Nanobody binders for a lactose-specific PTS IIA component

The site posed a mixed chemical problem: a helical surface where glutamates lay among tyrosines, small polar groups and a few aliphatic side chains. A binder had to cover nonpolar surface without burying unpartnered charges. The target was the lactose-specific IIA component of the PTS system from Clostridium thermobutyricum. All structures and binding outcomes here were predictions, with no measurements behind them.

Target sequence: MEEVILNLMAHSGEAKSYAMEAINASKNNRFEKSEYLLQKANEELAYAQLSQSTLMQNEKNDSSLKISLLSVQAQDQLMTSMFLIDVAKELISLYLKIN

Starting nanobody, numbered sequentially rather than by an antibody scheme: EVQLQASGGGLVQPGGSLRLSCAASGITLKSYDNSWYRQAPGKQREVVATILVKGSPLYQDSVEGRFTISRDMAKNTVYLQMNSLKPEDTAVYFCNARNPRRPEEEYWGQGTQVTVSS

Here is the predicted structure of the unmutated complex.
Amino acid sequence: MEEVILNLMAHSGEAKSYAMEAINASKNNRFEKSEYLLQKANEELAYAQLSQSTLMQNEKNDSSLKISLLSVQAQDQLMTSMFLIDVAKELISLYLKIN
Amino acid sequence: EVQLQASGGGLVQPGGSLRLSCAASGITLKSYDNSWYRQAPGKQREVVATILVKGSPLYQDSVEGRFTISRDMAKNTVYLQMNSLKPEDTAVYFCNARNPRRPEEEYWGQGTQVTVSS
């Protein structure tokens, strides 16, 4: 099992978890905690993107490269994490406004 | 007590090389993902290179081909060999150890300054 692919998936999952916690904190008017959690989400996302960059470089350098279902799932997890963080930012902004 | 001691920074001309070291005590690096981060003035800290528990190296696009991360398990030390240095590599560099099975277990070293003068 590819260590790099598993690392990408793990950090994408952590980013999602932090993003959801940030939304929840803002629902409870804990906006300092929400900002901290969103920063943690972005840090996890950056770590996951490091793995993605490595996978893309391997693809360029290996003419026999084969796309696996696991690597597709890992890329999908990364994309959904990026989207969730963007949505979390908007939701936190909304909770700030209506409070 | 866990300590990560980063060293090897300095002033170097563009195109030069530096080798950063991060000696660990209180933990065995073999059980951790080991990373180098950097923080330039006025910017957020960013991950530059990681060597995973099983030895897979990961690199940020901007340093790929120029930087090499490695470990010496006998010395419990992680290294960052930095070649072809550019002014944009100027930053404080931090080493990090993170338990991949318990991400909240994370240790940071003190920074070491790298300056690439142009």

In the starting model, CDR2 lay against target Glu3 and its neighbors, CDR1 Ser35 hydrogen-bonded to target Tyr47, and CDR3 Arg98 formed a salt bridge with target Glu44. Every swap was in the binder, and each mutant was built from and compared with the parent, meaning the best design at that point.

The first mutant combined G55Q and L58F in CDR2. Gly55 had grazed target Glu3, while Leu58 had packed against target Val4, Leu50, Ser51 and Thr54. With these swaps, predicted binding was far poorer. No reliable complex emerged. A rigid ring may have crowded the leucine's site, or the loop may have needed glycine's flexibility.

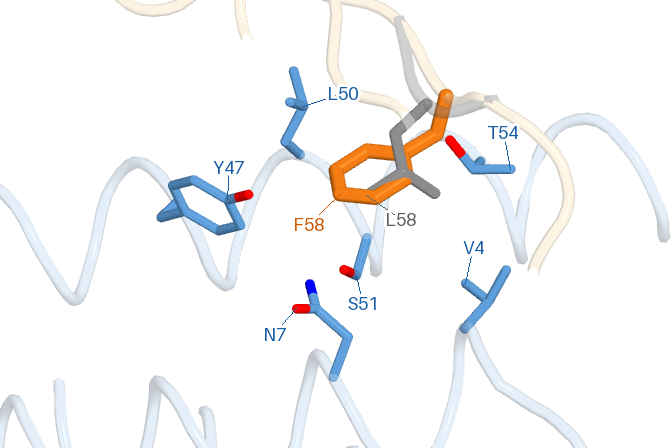
L58F overlaid on the parent's pose near target Val4, Leu50, Ser51 and Thr54, with the old side chain gray, the new one orange and target residues blue. In every panel, a dashed line is a polar contact in that particular model; the description keeps to bonds found in a majority of the models.

S35V and G55K replaced the CDR1 serine bonded to target Tyr47 and the glycine beside target Glu3. The pair was predicted to weaken the interaction greatly. The binder's placement became uncertain. Valine could not supply serine's hydrogen bond, and any attraction between lysine and the nearby glutamates was evidently not enough.

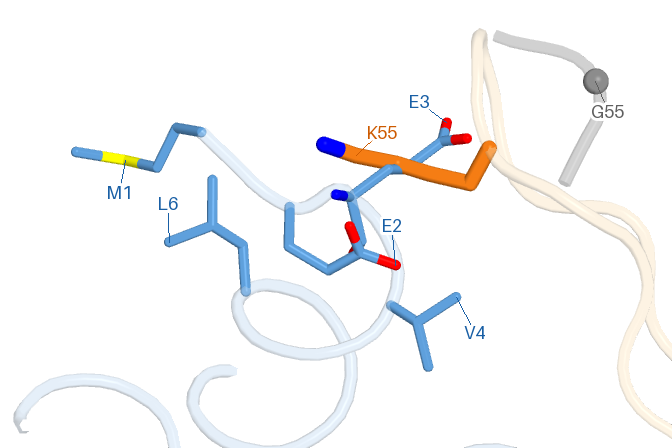
G55K overlaid on the parent's pose near target Glu2, Glu3 and Val4.

G55R and L58N again changed the glycine at the edge of target Glu3 and the leucine between target Val4 and Leu50. Predicted binding dropped sharply, leaving no dependable pose. Asparagine put a short polar amide where a hydrocarbon had packed, a plausible cost, though the arginine could also have been responsible.

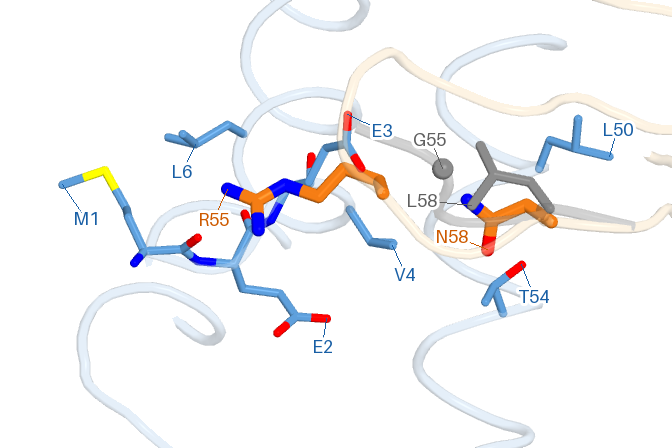
L58N and G55R overlaid on the parent's pose near target Glu3, Val4, Leu50 and Thr54.

D33W and L52V altered CDR1 Asp33, which had brushed target Asn7 and Tyr47, and CDR2 Leu52, which had rested on target Glu3 and Asn7. This mutant was classed as strongly affinity-lowering in the prediction. It could not be placed with confidence. Valine may have fallen short of the helix, or tryptophan may have been too bulky.

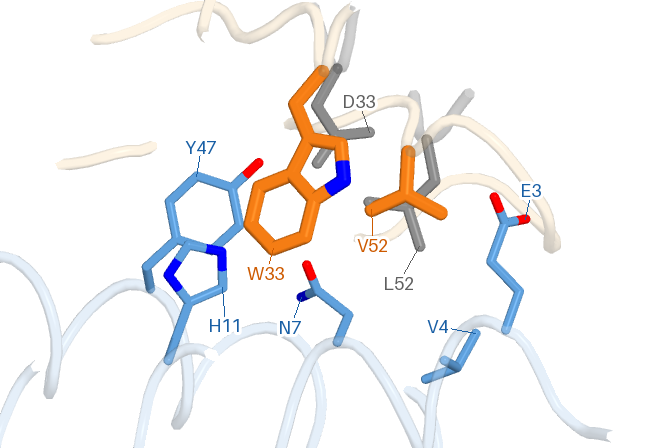
L52V and D33W overlaid on the parent's pose near target Glu3, Asn7 and Tyr47.

K54G removed a CDR2 side chain that had packed on target Glu3, at a position whose backbone also hydrogen-bonded to that glutamate. With this swap, binding was expected to be comparable, so the parent stayed. Glycine lost the packing but kept the backbone bond, and binder Thr50 gained a hydrogen bond to target Tyr47. The main chain seemed to matter more here than the lysine's charge.

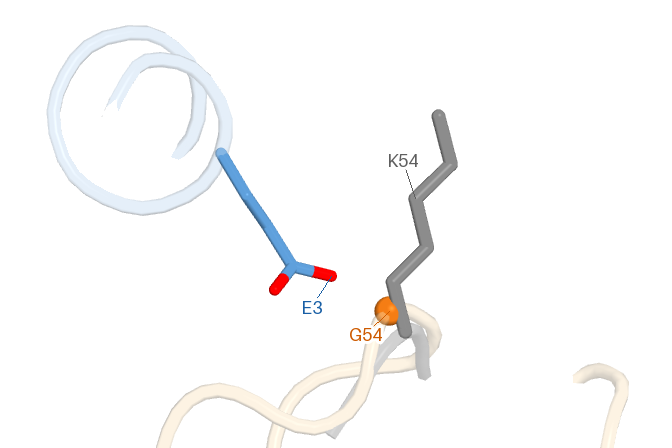
K54G beside target Glu3.

D33G and Y59F changed two peripheral residues: Asp33, near target Asn7 and Tyr47, and CDR2 Tyr59, lightly touching target Leu50, Ser53 and Thr54. Together they left the predicted interaction about the same and were not kept. Gly33 made no lasting contact, and Phe59 sat much as tyrosine had. Binder Val47 gained packing on target Tyr47, while binder Ser35 lost its bond to that ring and binder Glu64 left target Gln57. Neither the carboxylate nor the hydroxyl removed appeared essential.

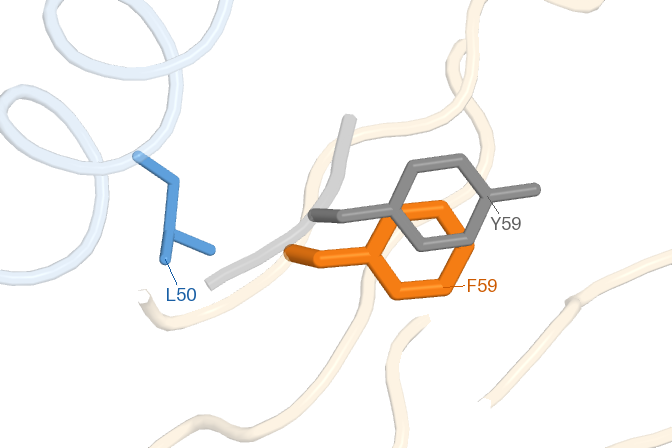
Y59F beside target Leu50.

L52V and V53L exchanged neighboring CDR2 side chains. Leu52 had packed on target Glu3 and Asn7, and the Val53 backbone had bonded to target Glu3. Modelled binding fell steeply, and no trustworthy pose remained. Composition was unchanged, so side-chain shape probably mattered. This was another failure containing L52V, which cast suspicion on it without isolating it.

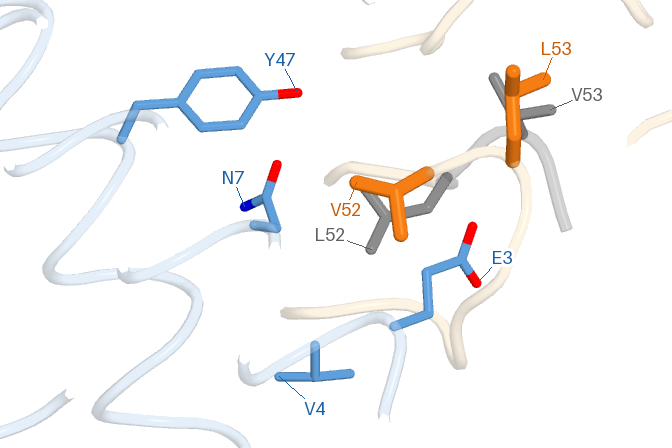
L52V and V53L overlaid on the parent's pose near target Glu3, Val4 and Asn7.

T50Y and P103R enlarged CDR2 Thr50, which had packed on target Tyr47, and CDR3 Pro103, which had skimmed target Glu14. The mutant was predicted to be affinity-preserving and was not adopted. Tyr50 packed on target His11 and Tyr47 and hydrogen-bonded to the histidine. Arg103 formed salt bridges with target Glu14 and Glu21, bonded to target Ser17 and packed on target Glu14 and Tyr18. Binder Glu64 lost its contact with target Gln57. The contacts did not explain why so much new interaction brought no gain.

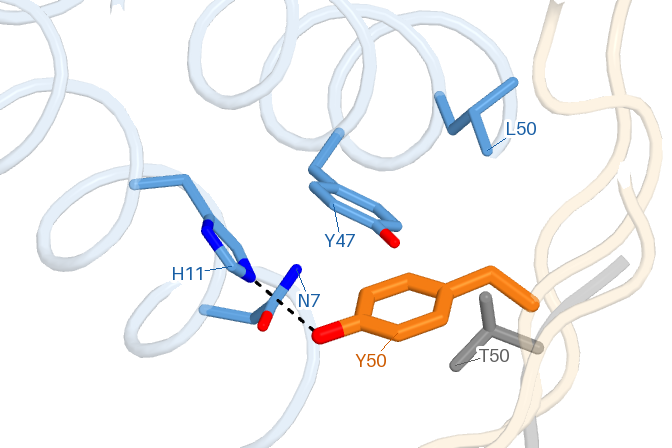
T50Y near target Asn7, His11, Tyr47 and Leu50.

L52N and P57K replaced the leucine on target Glu3 and Asn7 and a CDR2 proline just reaching target Thr54. With both made, binding was expected to be much poorer. The model found no convincing arrangement. Losing leucine's nonpolar surface and losing proline's restraint on the loop were both possible causes.

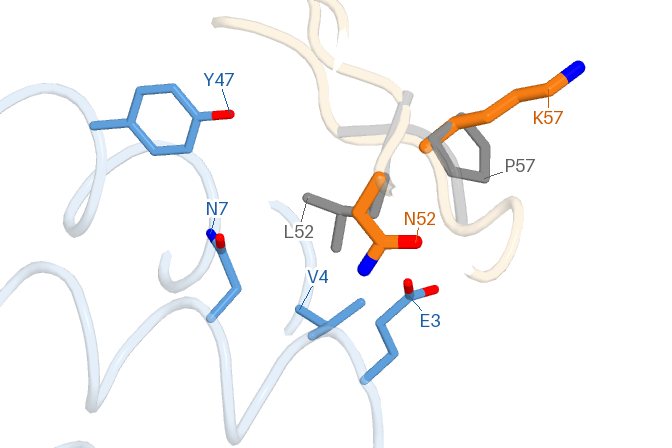
L52N and P57K overlaid on the parent's pose near target Glu3, Val4 and Asn7.

S35W, made alone, replaced the serine hydrogen-bonded to target Tyr47. It greatly weakened the predicted interaction, and no reliable pose was found. Because the Ser35 bond had vanished without net cost in the D33G and Y59F mutant, the likelier problem was fitting an indole into a serine's space.

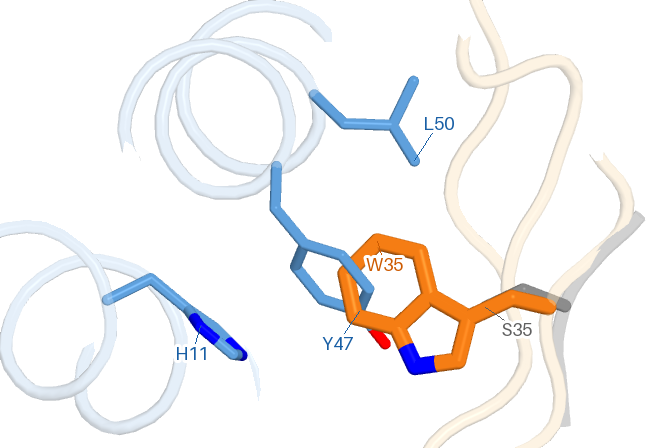
S35W overlaid on the parent's pose near target His11, Tyr47 and Leu50.

K54A and L58F changed the lysine lying on target Glu3 and the leucine packed among target Val4, Leu50, Ser51 and Thr54. Computed binding dropped a long way, with no settled pose. Since glycine had been tolerated at binder position 54, phenylalanine was the stronger suspect, as its earlier appearance also suggested.

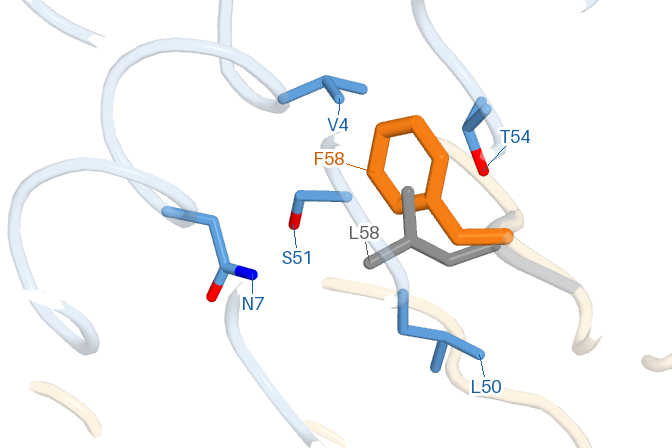
L58F overlaid on the parent's pose near target Val4, Leu50, Ser51 and Thr54.

L58M alone changed that same leucine, in contact with target Val4, Leu50, Ser51 and Thr54. The swap was predicted to be affinity-enhancing, and this mutant became the parent. Met58 kept the same partners. Binder Ser56 now packed on target Glu3, and the backbone of binder Tyr59 bonded to target Thr54 and Gln57. A flexible, unbranched nonpolar chain probably filled the site while letting the adjacent backbone settle closer.

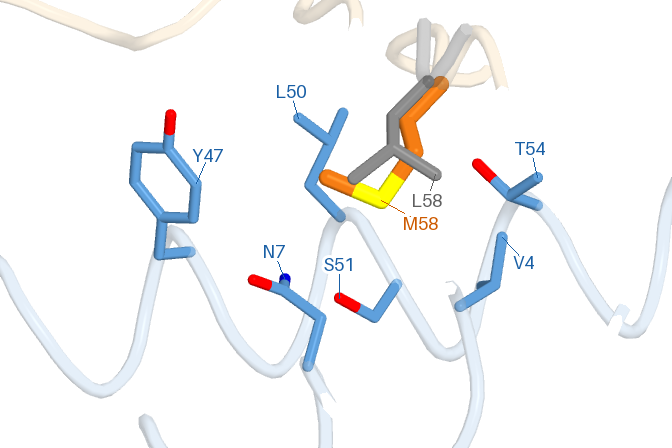
L58M among target Val4, Leu50, Ser51 and Thr54.

T50W and K54Y added aromatic rings to the new parent, in which Thr50 had only grazed target Tyr47 and Leu50, and Lys54 had packed and backbone-bonded to target Glu3. With these swaps, predicted binding was far poorer, and the pose was no longer credible. Tyrosine had fitted at binder position 50, but tryptophan may have exceeded the room, or Tyr54 may have disturbed the loop.

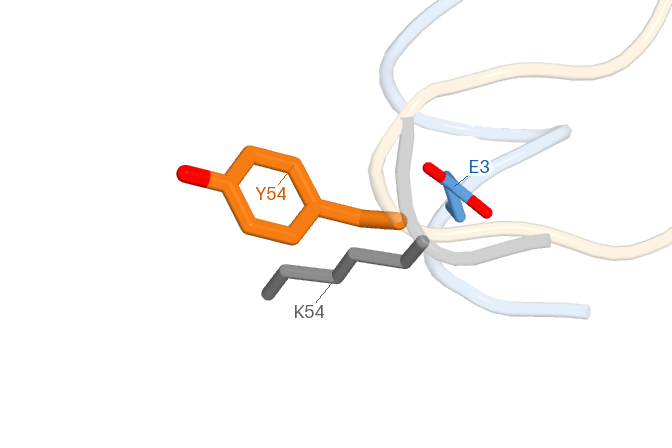
K54Y overlaid on the parent's pose beside target Glu3.

V53T and Y59V changed CDR2 residues that had bonded through their backbones, Val53 to target Glu3 and Tyr59 to target Thr54 and Gln57. The pair strengthened the predicted interaction, and both were carried forward alongside Met58. Thr53 kept the bond to target Glu3, while Val59 kept only that to target Gln57. Threonine offered valine's shape with more polarity, perhaps suiting an acidic neighborhood, but the contacts neither explained the gain nor assigned it to either swap.

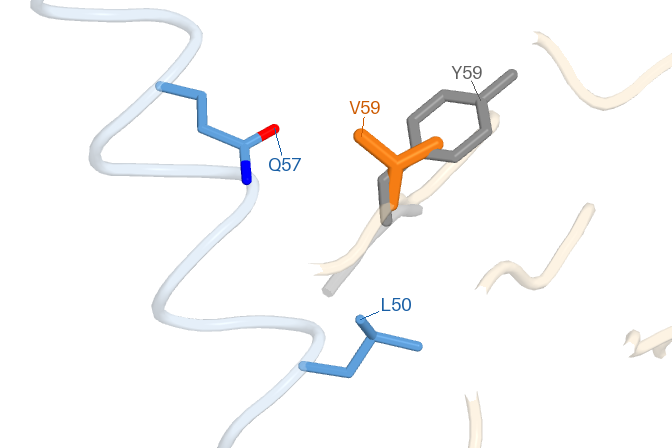
Y59V near target Leu50 and Gln57.

G55D put an acid in place of the glycine that brushed target Glu3, while M58L reversed the earlier swap against target Val4, Leu50, Ser51 and Thr54. Predicted binding dropped, and the parent stayed. Asp55 still made only glancing contact and Leu58 kept the same partners, but binder Leu52 lost its packing on target Val4. Giving up methionine probably contributed, and repulsion from target Glu3 may have added to it. The pose survived, so glycine was not strictly required.

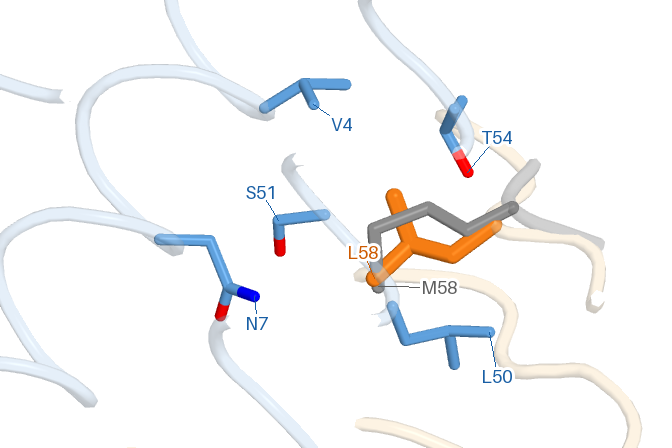
M58L among target Val4, Leu50, Ser51 and Thr54.

N34M in CDR1 and P103R in CDR3 changed residues with no persistent target contact in this parent. The mutant was classed as affinity-enhancing in the prediction and became the parent. Met34 still made no steady contact. Arg103 formed salt bridges with target Glu14 and Glu21 and both packed on and hydrogen-bonded to target Tyr18. Binder Glu104 also bonded to that tyrosine, and binder Arg98 packed on target Tyr47, though it came close to the like charge of target Lys40. Charge pairing by Arg103 was the apparent reason, but that swap had brought no net gain alongside T50Y, and an indirect effect of Met34 remained possible.

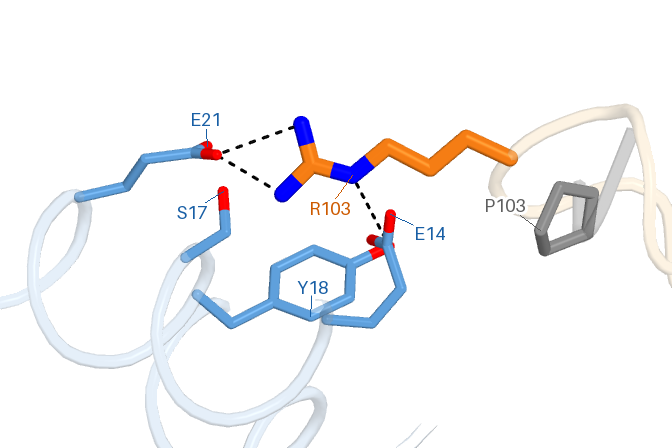
P103R near target Glu14, Ser17, Tyr18 and Glu21.

L52F and T53I enlarged Leu52, by then packed on target Glu3, Val4 and Asn7, and Thr53, whose backbone bonded to target Glu3. With both made, binding was expected to be far poorer. Phe52 kept the leucine's partners, but Ile53 lost the backbone bond. Binder Glu104 and Arg98 also moved away from target Lys40. The added bulk may have shifted CDR2 off the glutamate, with either swap potentially responsible.

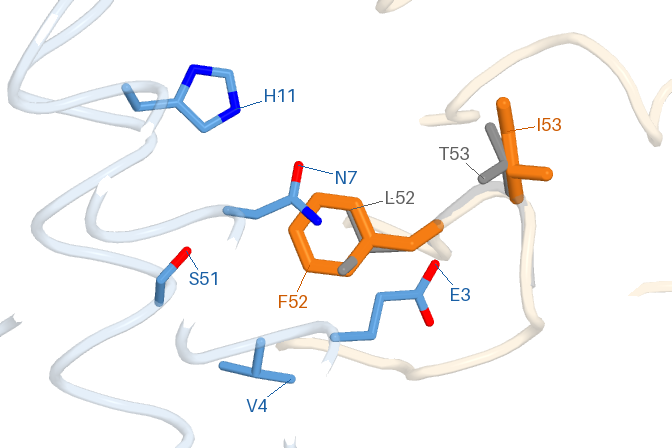
L52F and T53I near target Glu3, Val4 and Asn7.

L52H and S56G replaced that leucine and CDR2 Ser56, which had packed on target Glu3 and bonded to it through both backbone and hydroxyl. They weakened the predicted interaction and were not kept. His52 hydrogen-bonded to target Asn7 and His11 and packed on the asparagine, while Gly56 lost contact. Binder Ser35 and Val47 gained packing around target Tyr47, but the backbone bonds from binder Thr53 and Lys54 to target Glu3, and from binder Val59 to target Gln57, disappeared. The new contacts apparently could not replace that network.

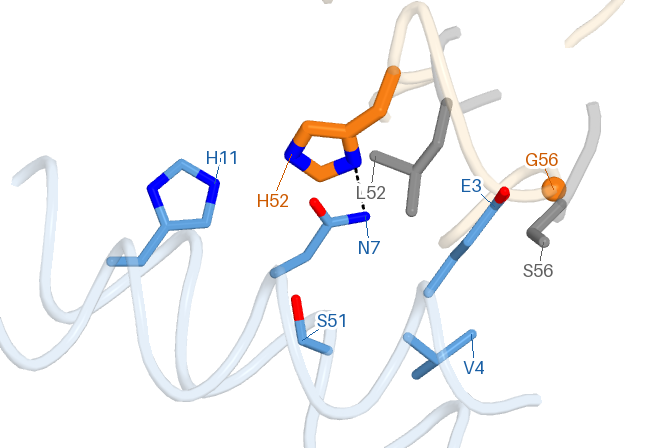
L52H and S56G near target Glu3, Asn7 and His11.

The best design overall was therefore the mutant carrying N34M, V53T, L58M, Y59V and P103R. It was predicted to bind far better than the start, with a confidently modelled interface.

Final sequence: EVQLQASGGGLVQPGGSLRLSCAASGITLKSYDMSWYRQAPGKQREVVATILTKGSPMVQDSVEGRFTISRDMAKNTVYLQMNSLKPEDTAVYFCNARNPRRREEEYWGQGTQVTVSS

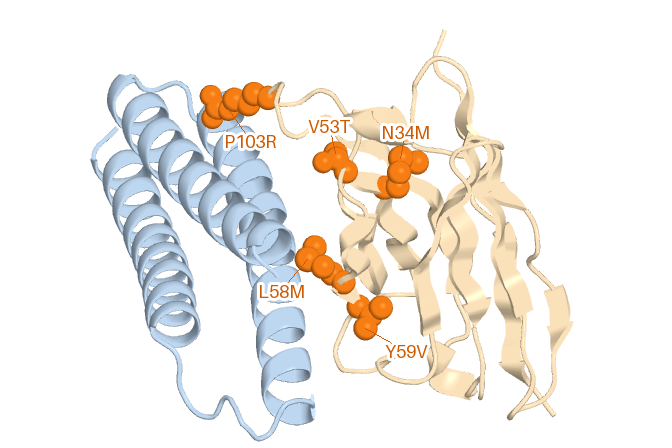
The final complex, with the target pale blue, the binder pale orange and side chains that differ from the start as orange spheres.

The predictions favored a CDR2 that held target Glu3 through the backbones of binder positions 53, 54 and 56 and the Ser56 hydroxyl. Valine or threonine suited position 53, while the lysine side chain at 54 was dispensable. Flanking this loop, they favored Leu52 against target Glu3, Val4 and Asn7, and flexible, nonpolar Met58 against target Val4, Leu50, Ser51 and Thr54, the only gain traced to a single swap. Binder position 59 reached target Gln57 through its backbone and needed no ring.

Elsewhere, the favored design placed small Ser35 and framework Tyr37 against target Tyr47, Arg98 against target Glu44, and Arg103 against target Glu14, Tyr18 and Glu21, with Glu104 bonding to target Tyr18 and Tyr36. The clearest thing to avoid was tryptophan at binder position 35. The models also argued against phenylalanine or asparagine at 58, replacing Leu52 or Gly55, and enlarging position 53, although those warnings all came from paired swaps.